Designing an antibody against a bacterial dihydroneopterin aldolase/epimerase domain

The target is a bacterial protein containing a dihydroneopterin aldolase/epimerase domain. Its site is mostly helical, includes a short loop, and mixes charged and nonpolar side chains.

Target sequence: MRILIEDLTFETILGILPHERTTPQRIRIDCAINYVYSDEQFINYADVASEIVRIMNDARFELIETALNVLASALKERFPLIDGLDLSIRKPDILPYCTVGVQQNFSF

Starting antibody Fv: VH: EVQLVESGGGLVQPGGSLRLSCAASGFTGDYILDHWVRQAPGKGLEWVAAINHETGTTYYADSVKGRFTISADTSKNTAYLQMNSLRAEDTAVYYCSRDSIVRPEAVWGQGTLVTVSS VL: DIQMTQSPSSLSASVGDRVTITCRASQDISIYLAWYQQKPGKAPKLLIYSTDKLESGVPSRFSGSRSGTDFTLTISSLQPEDFATYYCQQDWRQQRTFGQGTKVEIK

A model of the two together, with the target as the first chain:
């Protein structure tokens, strides 16, 4: 079974530039979750989204790559049923004509 | 496993200063958060301050902002609470507590008593 | 700061009673609420984290639930060792604020 969280958008501290360390910027996160579904056990996608937002806001990451690795570890810990994750973080406002970001796949 | 030991409590006069230490043993992990929580005699728990070891970011309750400073020495796996301009209402048992962004299950120390009295 | 309003401030109950304690957050905190038990002269003991997840070694008579910003700790059948003060704590923000506490006294 595969959960899709698309266009999770919010402002947070992310990046290495001096203004990025103090001024929130808009980011977009896409998350796809592979897991084994059963009638007795499931993953609440609203709880996954809340966890992503909490971690991004608390950690104030410098590198997107670090954020992806920490998110994957935290999501697997909080939601043990996860078998795989596709995560991407984009900075839509950093370049005038495109959105840039980093994506990673995780297997457990 | 993580174990926390507070030290540095004692008797101090109003206006005085005291420094508390929280020494941790065990796994440190990424994005560790250390907290100070206090409990005045016969009263409830009051969160006081927190520090993220990775980012150095600090947080304070309004009741202590400007008087207390939390810091950490990650190489010694230790957090500190510098308490200045102490008042009688700061009299409490001070606990340290540790969690992380990844692991929410907080570990607690046994507490150290601070008494602010003439 | 997020305020946690806990009620009642105290209660008396008999062994075997079902006890409910409530905690309301001043804003949305999602599932990030913990319940602690504290006995006189002891450090607080974590019972429940993330609204409804029991800490290792905690008896199954303890349970937690949520409705919006209202959270409930339930003890399904009160035991003599359950007399204590109970606190809720939010961990949505790094300012880990507590409720005022509920003292549970055994008749």
């Amino acid at each position: 079974m595969r959960i899709l969280i698309e266009d999770l958008t919010f402002e947070t501290i992310l990046g290495i530039l001096p203004h990025e360390r103090t001024t929130p910027q808009r980011i977009r996160i896409d998350c796809a979750i592979n897991y084994v579904y059963s009638d007795e056990q499931f993953i609440n996608y609203a709880d996954v989204a809340s966890e992503i937002v909490r971690i991004m806001n608390d950690a104030r990451f410098e590198l997107i790559e670090t954020a992806l690795n920490v998110l994957a570890s935290a999501l697997k810990e909080r939601f043990p049923l996860i078998d795989g994750l596709d995560l991407s973080i984009r900075k839509p406002d950093i370049l005038p004509y495109c959105t840039v970001g980093v994506q990673q796949n995780f297997s457990f | 496993e993580v174990q926390l030991v507070e030290s540095g409590g004692g008797l101090v006069q109003p206006g005085g200063s005291l420094r508390l230490s929280c020494a941790a043993s065990g796994f440190t992990g990424d994005y560790i958060l250390d907290h100070w929580v206090r409990q005045a005699p016969g009263k409830g728990l009051e969160w006081v301050a927190a520090i993220n070891h990775e980012t150095g970011t600090t947080y304070y309750a309004d009741s202590v902002k400007g008087r207390f400073t939390i810091s950490a020495d990650t190489s010694k796996n230790t957090a500190y609470l510098q308490m200045n301009s102490l008042r009688a209402e700061d009299t409490a048992v001070y606990y340290c507590s540790r969690d992380s962004i990844v692991r929410p299950e907080a570990v607690w120390g046994q507490g150290t008593l601070v008494t602010v009295s003439s | 700061d997020i305020q946690m309003t806990q009620s009642p401030s105290s209660l008396s109950a008999s062994v075997g009673d079902r006890v409910t304690i409530t905690c309301r957050a001043s804003q949305d905190i999602s599932i990030y609420l913990a319940w602690y038990q504290q006995k006189p002269g002891k450090a607080p003991k974590l019972l429940i984290y993330s609204t409804d997840k029991l800490e290792s070694g905690v008896p199954s008579r303890f349970s937690g639930s949520r409705s919006g910003t209202d959270f409930t700790l339930t003890i399904s059948s009160l035991q003599p060792e359950d007399f204590a003060t109970y606190y809720c704590q939010q961990d949505w923000r790094q300012q880990r604020t507590f409720g005022q506490g509920t003292k549970v006294e055994i008749k």

Antibody residues carry HC or LC for the heavy or light chain, and unprefixed residues belong to the target. Numbering is sequential along each chain. All structures and binding outcomes here are computed predictions, not measurements. Each design makes one or more swaps in the baseline, the best sequence so far.

1. LC Q95, in CDR-L3, has no lasting contact with the target. Does the antibody attach better after LC Q95->P? Yes, it is predicted to attach far better, and this becomes the baseline. Proline makes no lasting contact either, but LC R96 gains a salt bridge to D58, while LC Q94 stops packing there. Proline restricts the backbone, so it may hold the loop in a shape that favors this bridge.

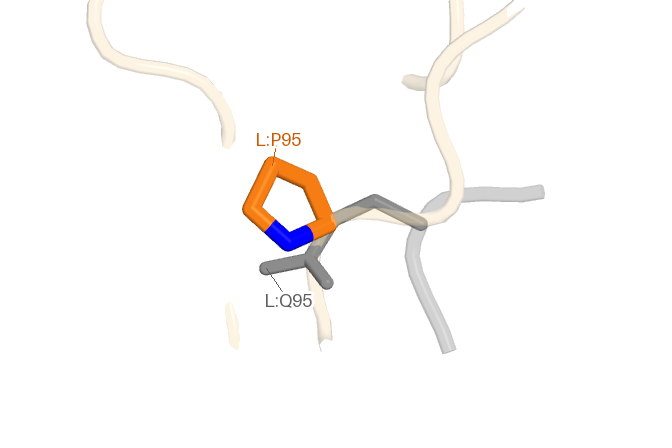
LC Q95->P, with the old side chain gray and the new one orange; target residues, otherwise blue, are too distant to appear. Here and below, any dashes link polar atoms that lie close in one sampled model; some don't hold up in repeat predictions, and the text doesn't count them.

2. HC R103, in CDR-H3, rests against E77. Would you expect HC R103->Y to destabilise the complex? No, predicted stability stays about the same, and the baseline stands. Tyrosine also lies against E77, suggesting that this contact does not need a positive charge.

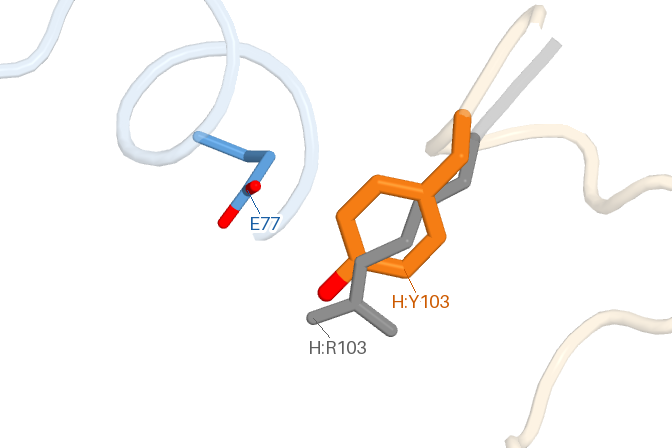
HC R103->Y beside target E77.

3. Does HC R103->L, which replaces that same arginine against E77, reduce binding? No, modelled binding holds, and the baseline is unchanged. Leucine keeps the E77 contact, though LC Y32 loses its packing with E51. Charged, aromatic and aliphatic side chains all seem acceptable here.

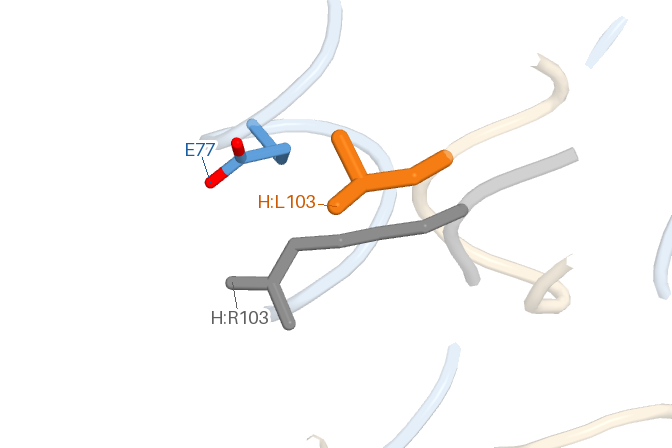
HC R103->L beside target E77.

4. LC I31, in CDR-L1, only grazes D47 and R78. Should you worry that LC I31->E might harm binding? Yes, binding is predicted to worsen, so the swap is dropped. Glutamate forms a salt bridge with R78 but sits near the negative D47, and R78 trades its hydrogen bond with LC S50 for one with LC Y32. Repulsion from D47 may outweigh the new bridge.

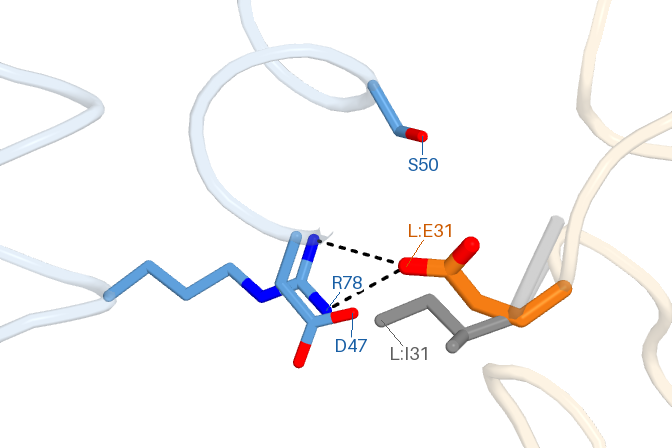
LC I31->E with target D47, S50 and R78.

5. HC I101, in CDR-H3, nestles against I55, D58 and A59. Does the antibody attach better after HC I101->V? Yes, it is predicted to, and the swap joins the baseline. Valine keeps those contacts and adds a backbone hydrogen bond to R54. HC L33 now meets D58, and HC N52 hydrogen-bonds to the backbone of D58 and A59, although LC Y32 loses packing with E51. The smaller side chain probably lets the heavy chain settle closer.

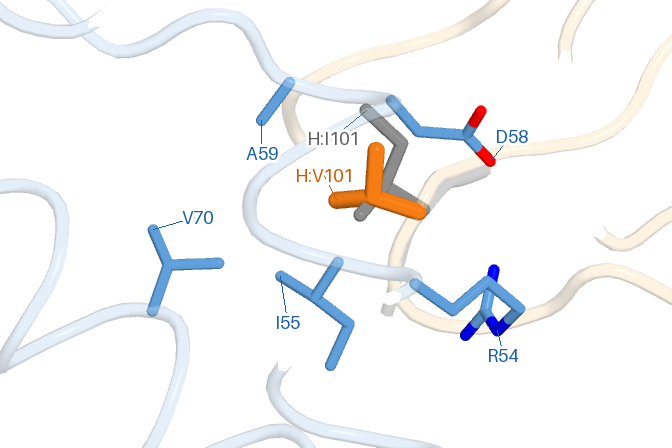
HC I101->V among target R54, I55, D58, A59 and V70.

6. HC L33 in CDR-H1 touches D58, HC T57 in CDR-H2 touches R60, and LC I31 skims D47 and R78. Would you expect HC L33->M, HC T57->V and LC I31->L together to destabilise the complex? Yes, the model indicates a less stable complex, and none is kept. All the new side chains make only faint contact. HC V101 loses its packing with D58 and A59, and HC N52 its bond to D58. Despite new contacts from HC Y59 and LC Q94, the fit seems looser, but no single swap can be blamed.

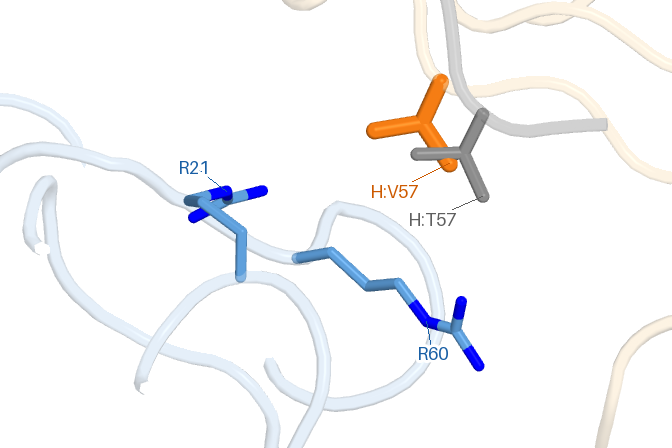
HC T57->V near target R21 and R60.

7. Does HC L33->K, replacing the leucine that leans on D58, reduce binding? Yes, predicted binding falls sharply, and leucine stays. Lysine makes a salt bridge to D58, but the negative HC D99 now lies near D58 too. HC Y31 loses contact with F61 and T66, and HC N52 loses its bond to D58. The bridge probably cannot repay the cost of fitting a charge into this snug spot.

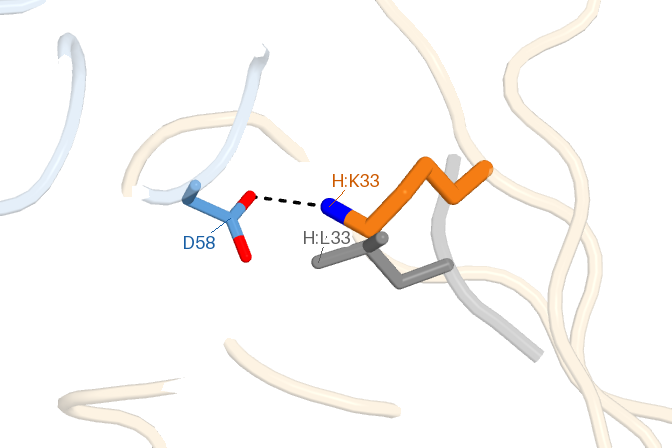
HC L33->K beside target D58.

8. HC T55, in CDR-H2, brushes R21, A59 and R60. Is HC T55->N cause for worry? No, it seems to leave predicted binding alone, and the baseline stands. Asparagine hydrogen-bonds to the backbone of A59 and R60, while HC L33 and HC N52 lose contacts with D58. The gains and losses may cancel.

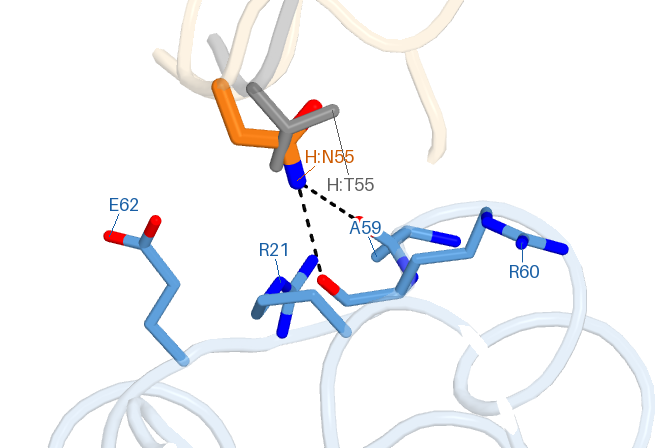
HC T55->N with target R21, A59, R60 and E62.

9. HC V102, in CDR-H3, sits against A74. Does the antibody attach better after HC V102->I? No, it is predicted to attach about as before, so valine remains. Isoleucine reaches V70 as well as A74, but the extra nonpolar contact appears to add little.

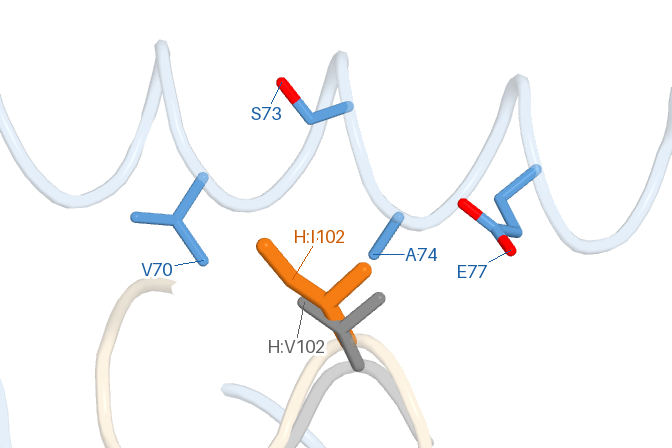
HC V102->I with target V70, S73, A74 and E77.

10. LC W92, in CDR-L3, lies across S50, V53 and R54. Would you expect LC W92->D to destabilise the complex? Yes, the complex is predicted to be far less stable, and the swap is discarded. Aspartate scarcely reaches R54. HC V101 also loses its backbone bond to R54, and packing disappears between HC L33 and D58 and between LC R93 and N57. The broad ring likely covers the helix in a way a small acid cannot.

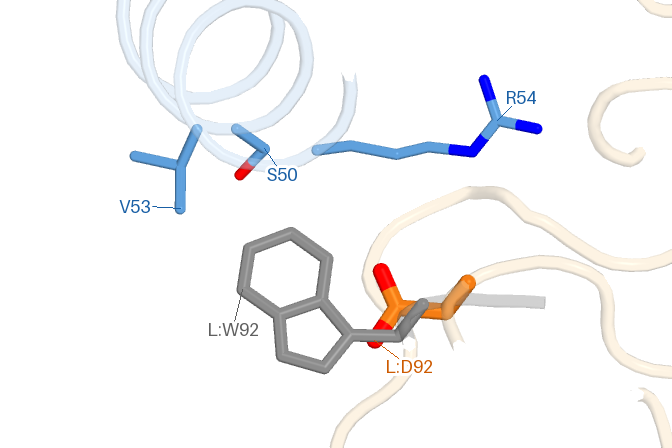
LC W92->D with target S50, V53 and R54.

11. HC T55 lightly touches R21, A59 and R60, HC E105 in CDR-H3 grazes R78, and LC R93 in CDR-L3 rests on N57. Do HC T55->S, HC E105->R and LC R93->I together reduce binding? Yes, computed binding drops greatly, and the baseline stays. The antibody cannot be placed reliably, so contacts offer no explanation. Repulsion between the new arginine and R78 is possible, but this design does not isolate it.

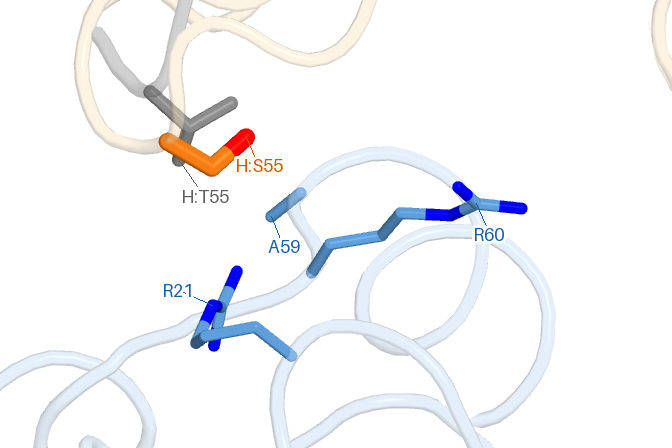
HC T55->S near target R21, A59 and R60.

12. LC D91, in CDR-L3, makes only glancing contact with R54. Should you worry about LC D91->E? No, modelled binding is about the same, and the swap is not kept. Glutamate also hardly reaches R54, while HC Y59 gains contact with R60. Keeping the charge at a marginal contact probably changes little.

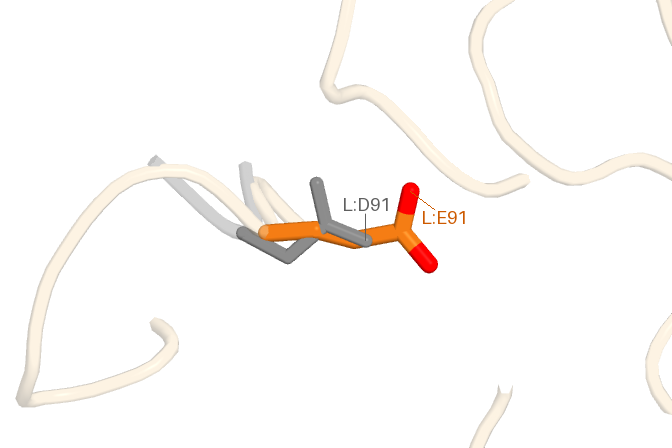
LC D91->E, with no target residue near enough to draw.

13. HC L33 lies against D58 in the baseline. Does the antibody attach better after HC L33->A? No, it is predicted to attach far less well, so leucine is retained. No dependable bound structure emerges. Since lysine also fares badly, this position may need nonpolar bulk.

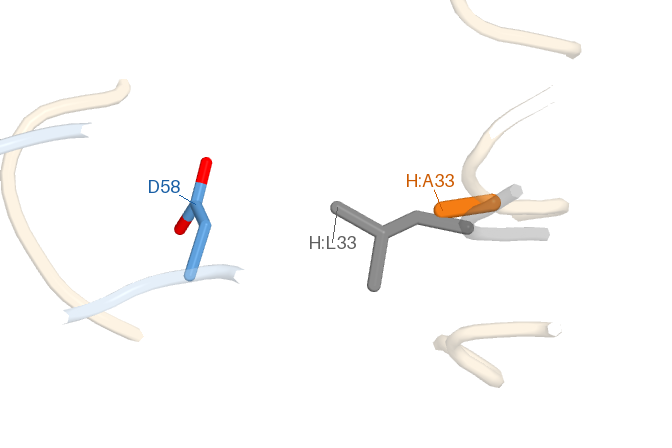
HC L33->A laid onto the earlier design's pose, beside target D58.

14. LC Y32, in CDR-L1, presses against S50 and R54 and hydrogen-bonds to the side chain and backbone of E51. Would you expect LC Y32->T to destabilise the complex? Yes, severe destabilisation is predicted, and tyrosine stays. The antibody's placement is too uncertain to assign new contacts. Threonine is probably too short to supply the ring's packing or carry a hydroxyl to E51.

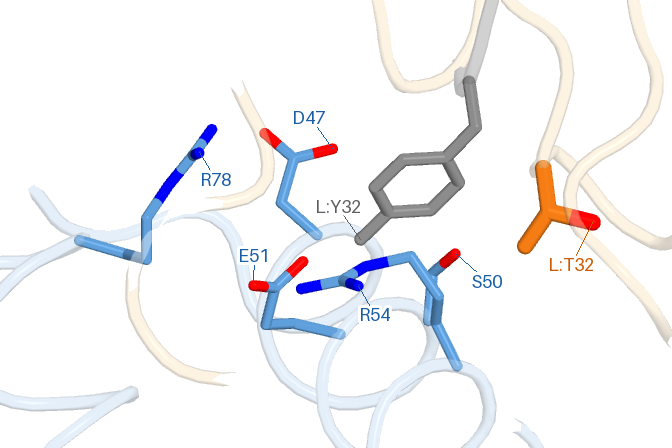
LC Y32->T with target D47, S50, E51, R54 and R78.

15. HC T55 brushes R21, A59 and R60. In CDR-L1, LC S30 hydrogen-bonds to target S50, and LC I31 grazes D47 and R78. Do HC T55->N, LC S30->F and LC I31->K together reduce binding? No, they increase predicted binding and form the new baseline. Asparagine again bonds to the backbone of A59 and R60, as HC N52 loses its bond to D58. Phenylalanine rests on S50, LC Y32 gains a hydrogen bond to S50, and lysine forms a salt bridge with D47. Because HC T55->N alone is neutral, the gain probably involves the light-chain swaps. Pairing with D47 would fit glutamate's poorer result, but the shares of lysine and phenylalanine cannot be separated.

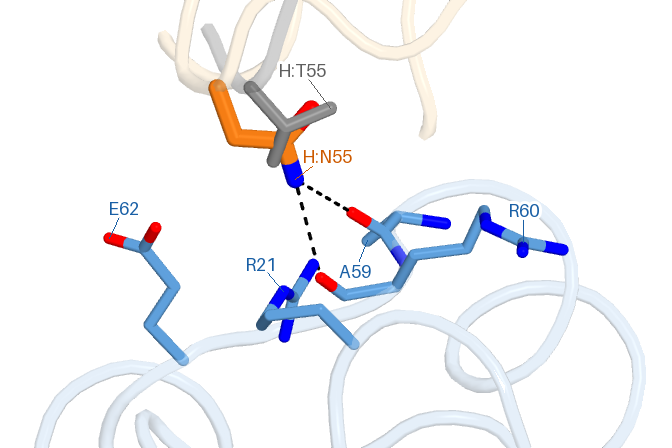
HC T55->N near target R21, A59, R60 and E62.

Design 15 is the best overall, carrying HC T55->N, HC I101->V, LC S30->F, LC I31->K and LC Q95->P. It is predicted to bind far better than the starting antibody, with moderate confidence in the modelled interface.

Final sequence: VH: EVQLVESGGGLVQPGGSLRLSCAASGFTGDYILDHWVRQAPGKGLEWVAAINHENGTTYYADSVKGRFTISADTSKNTAYLQMNSLRAEDTAVYYCSRDSVVRPEAVWGQGTLVTVSS VL: DIQMTQSPSSLSASVGDRVTITCRASQDIFKYLAWYQQKPGKAPKLLIYSTDKLESGVPSRFSGSRSGTDFTLTISSLQPEDFATYYCQQDWRQPRTFGQGTKVEIK

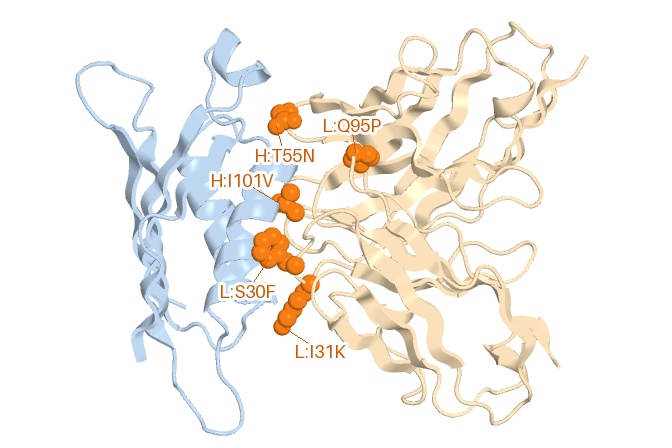
The whole final complex, with the target pale blue, the antibody pale orange and side chains that differ from the start as orange spheres.

Against this target, the predictions favor large aromatics, LC Y32 and LC W92, on the helix from S50 to R54. Around D58 they favor closely sized nonpolar side chains, HC L33 and HC V101, with LC P95 apparently supporting the salt bridge from LC R96. An aromatic LC F30 and a positive LC K31 facing D47 are favored as a set with HC N55. HC positions 102 and 103 and LC position 91 tolerate the swaps tried, without clear gain. The predictions argue against replacing LC Y32 or LC W92 with small polar residues, shrinking HC L33 or making it positive, and placing an acid beside D47, even one that gains a salt bridge.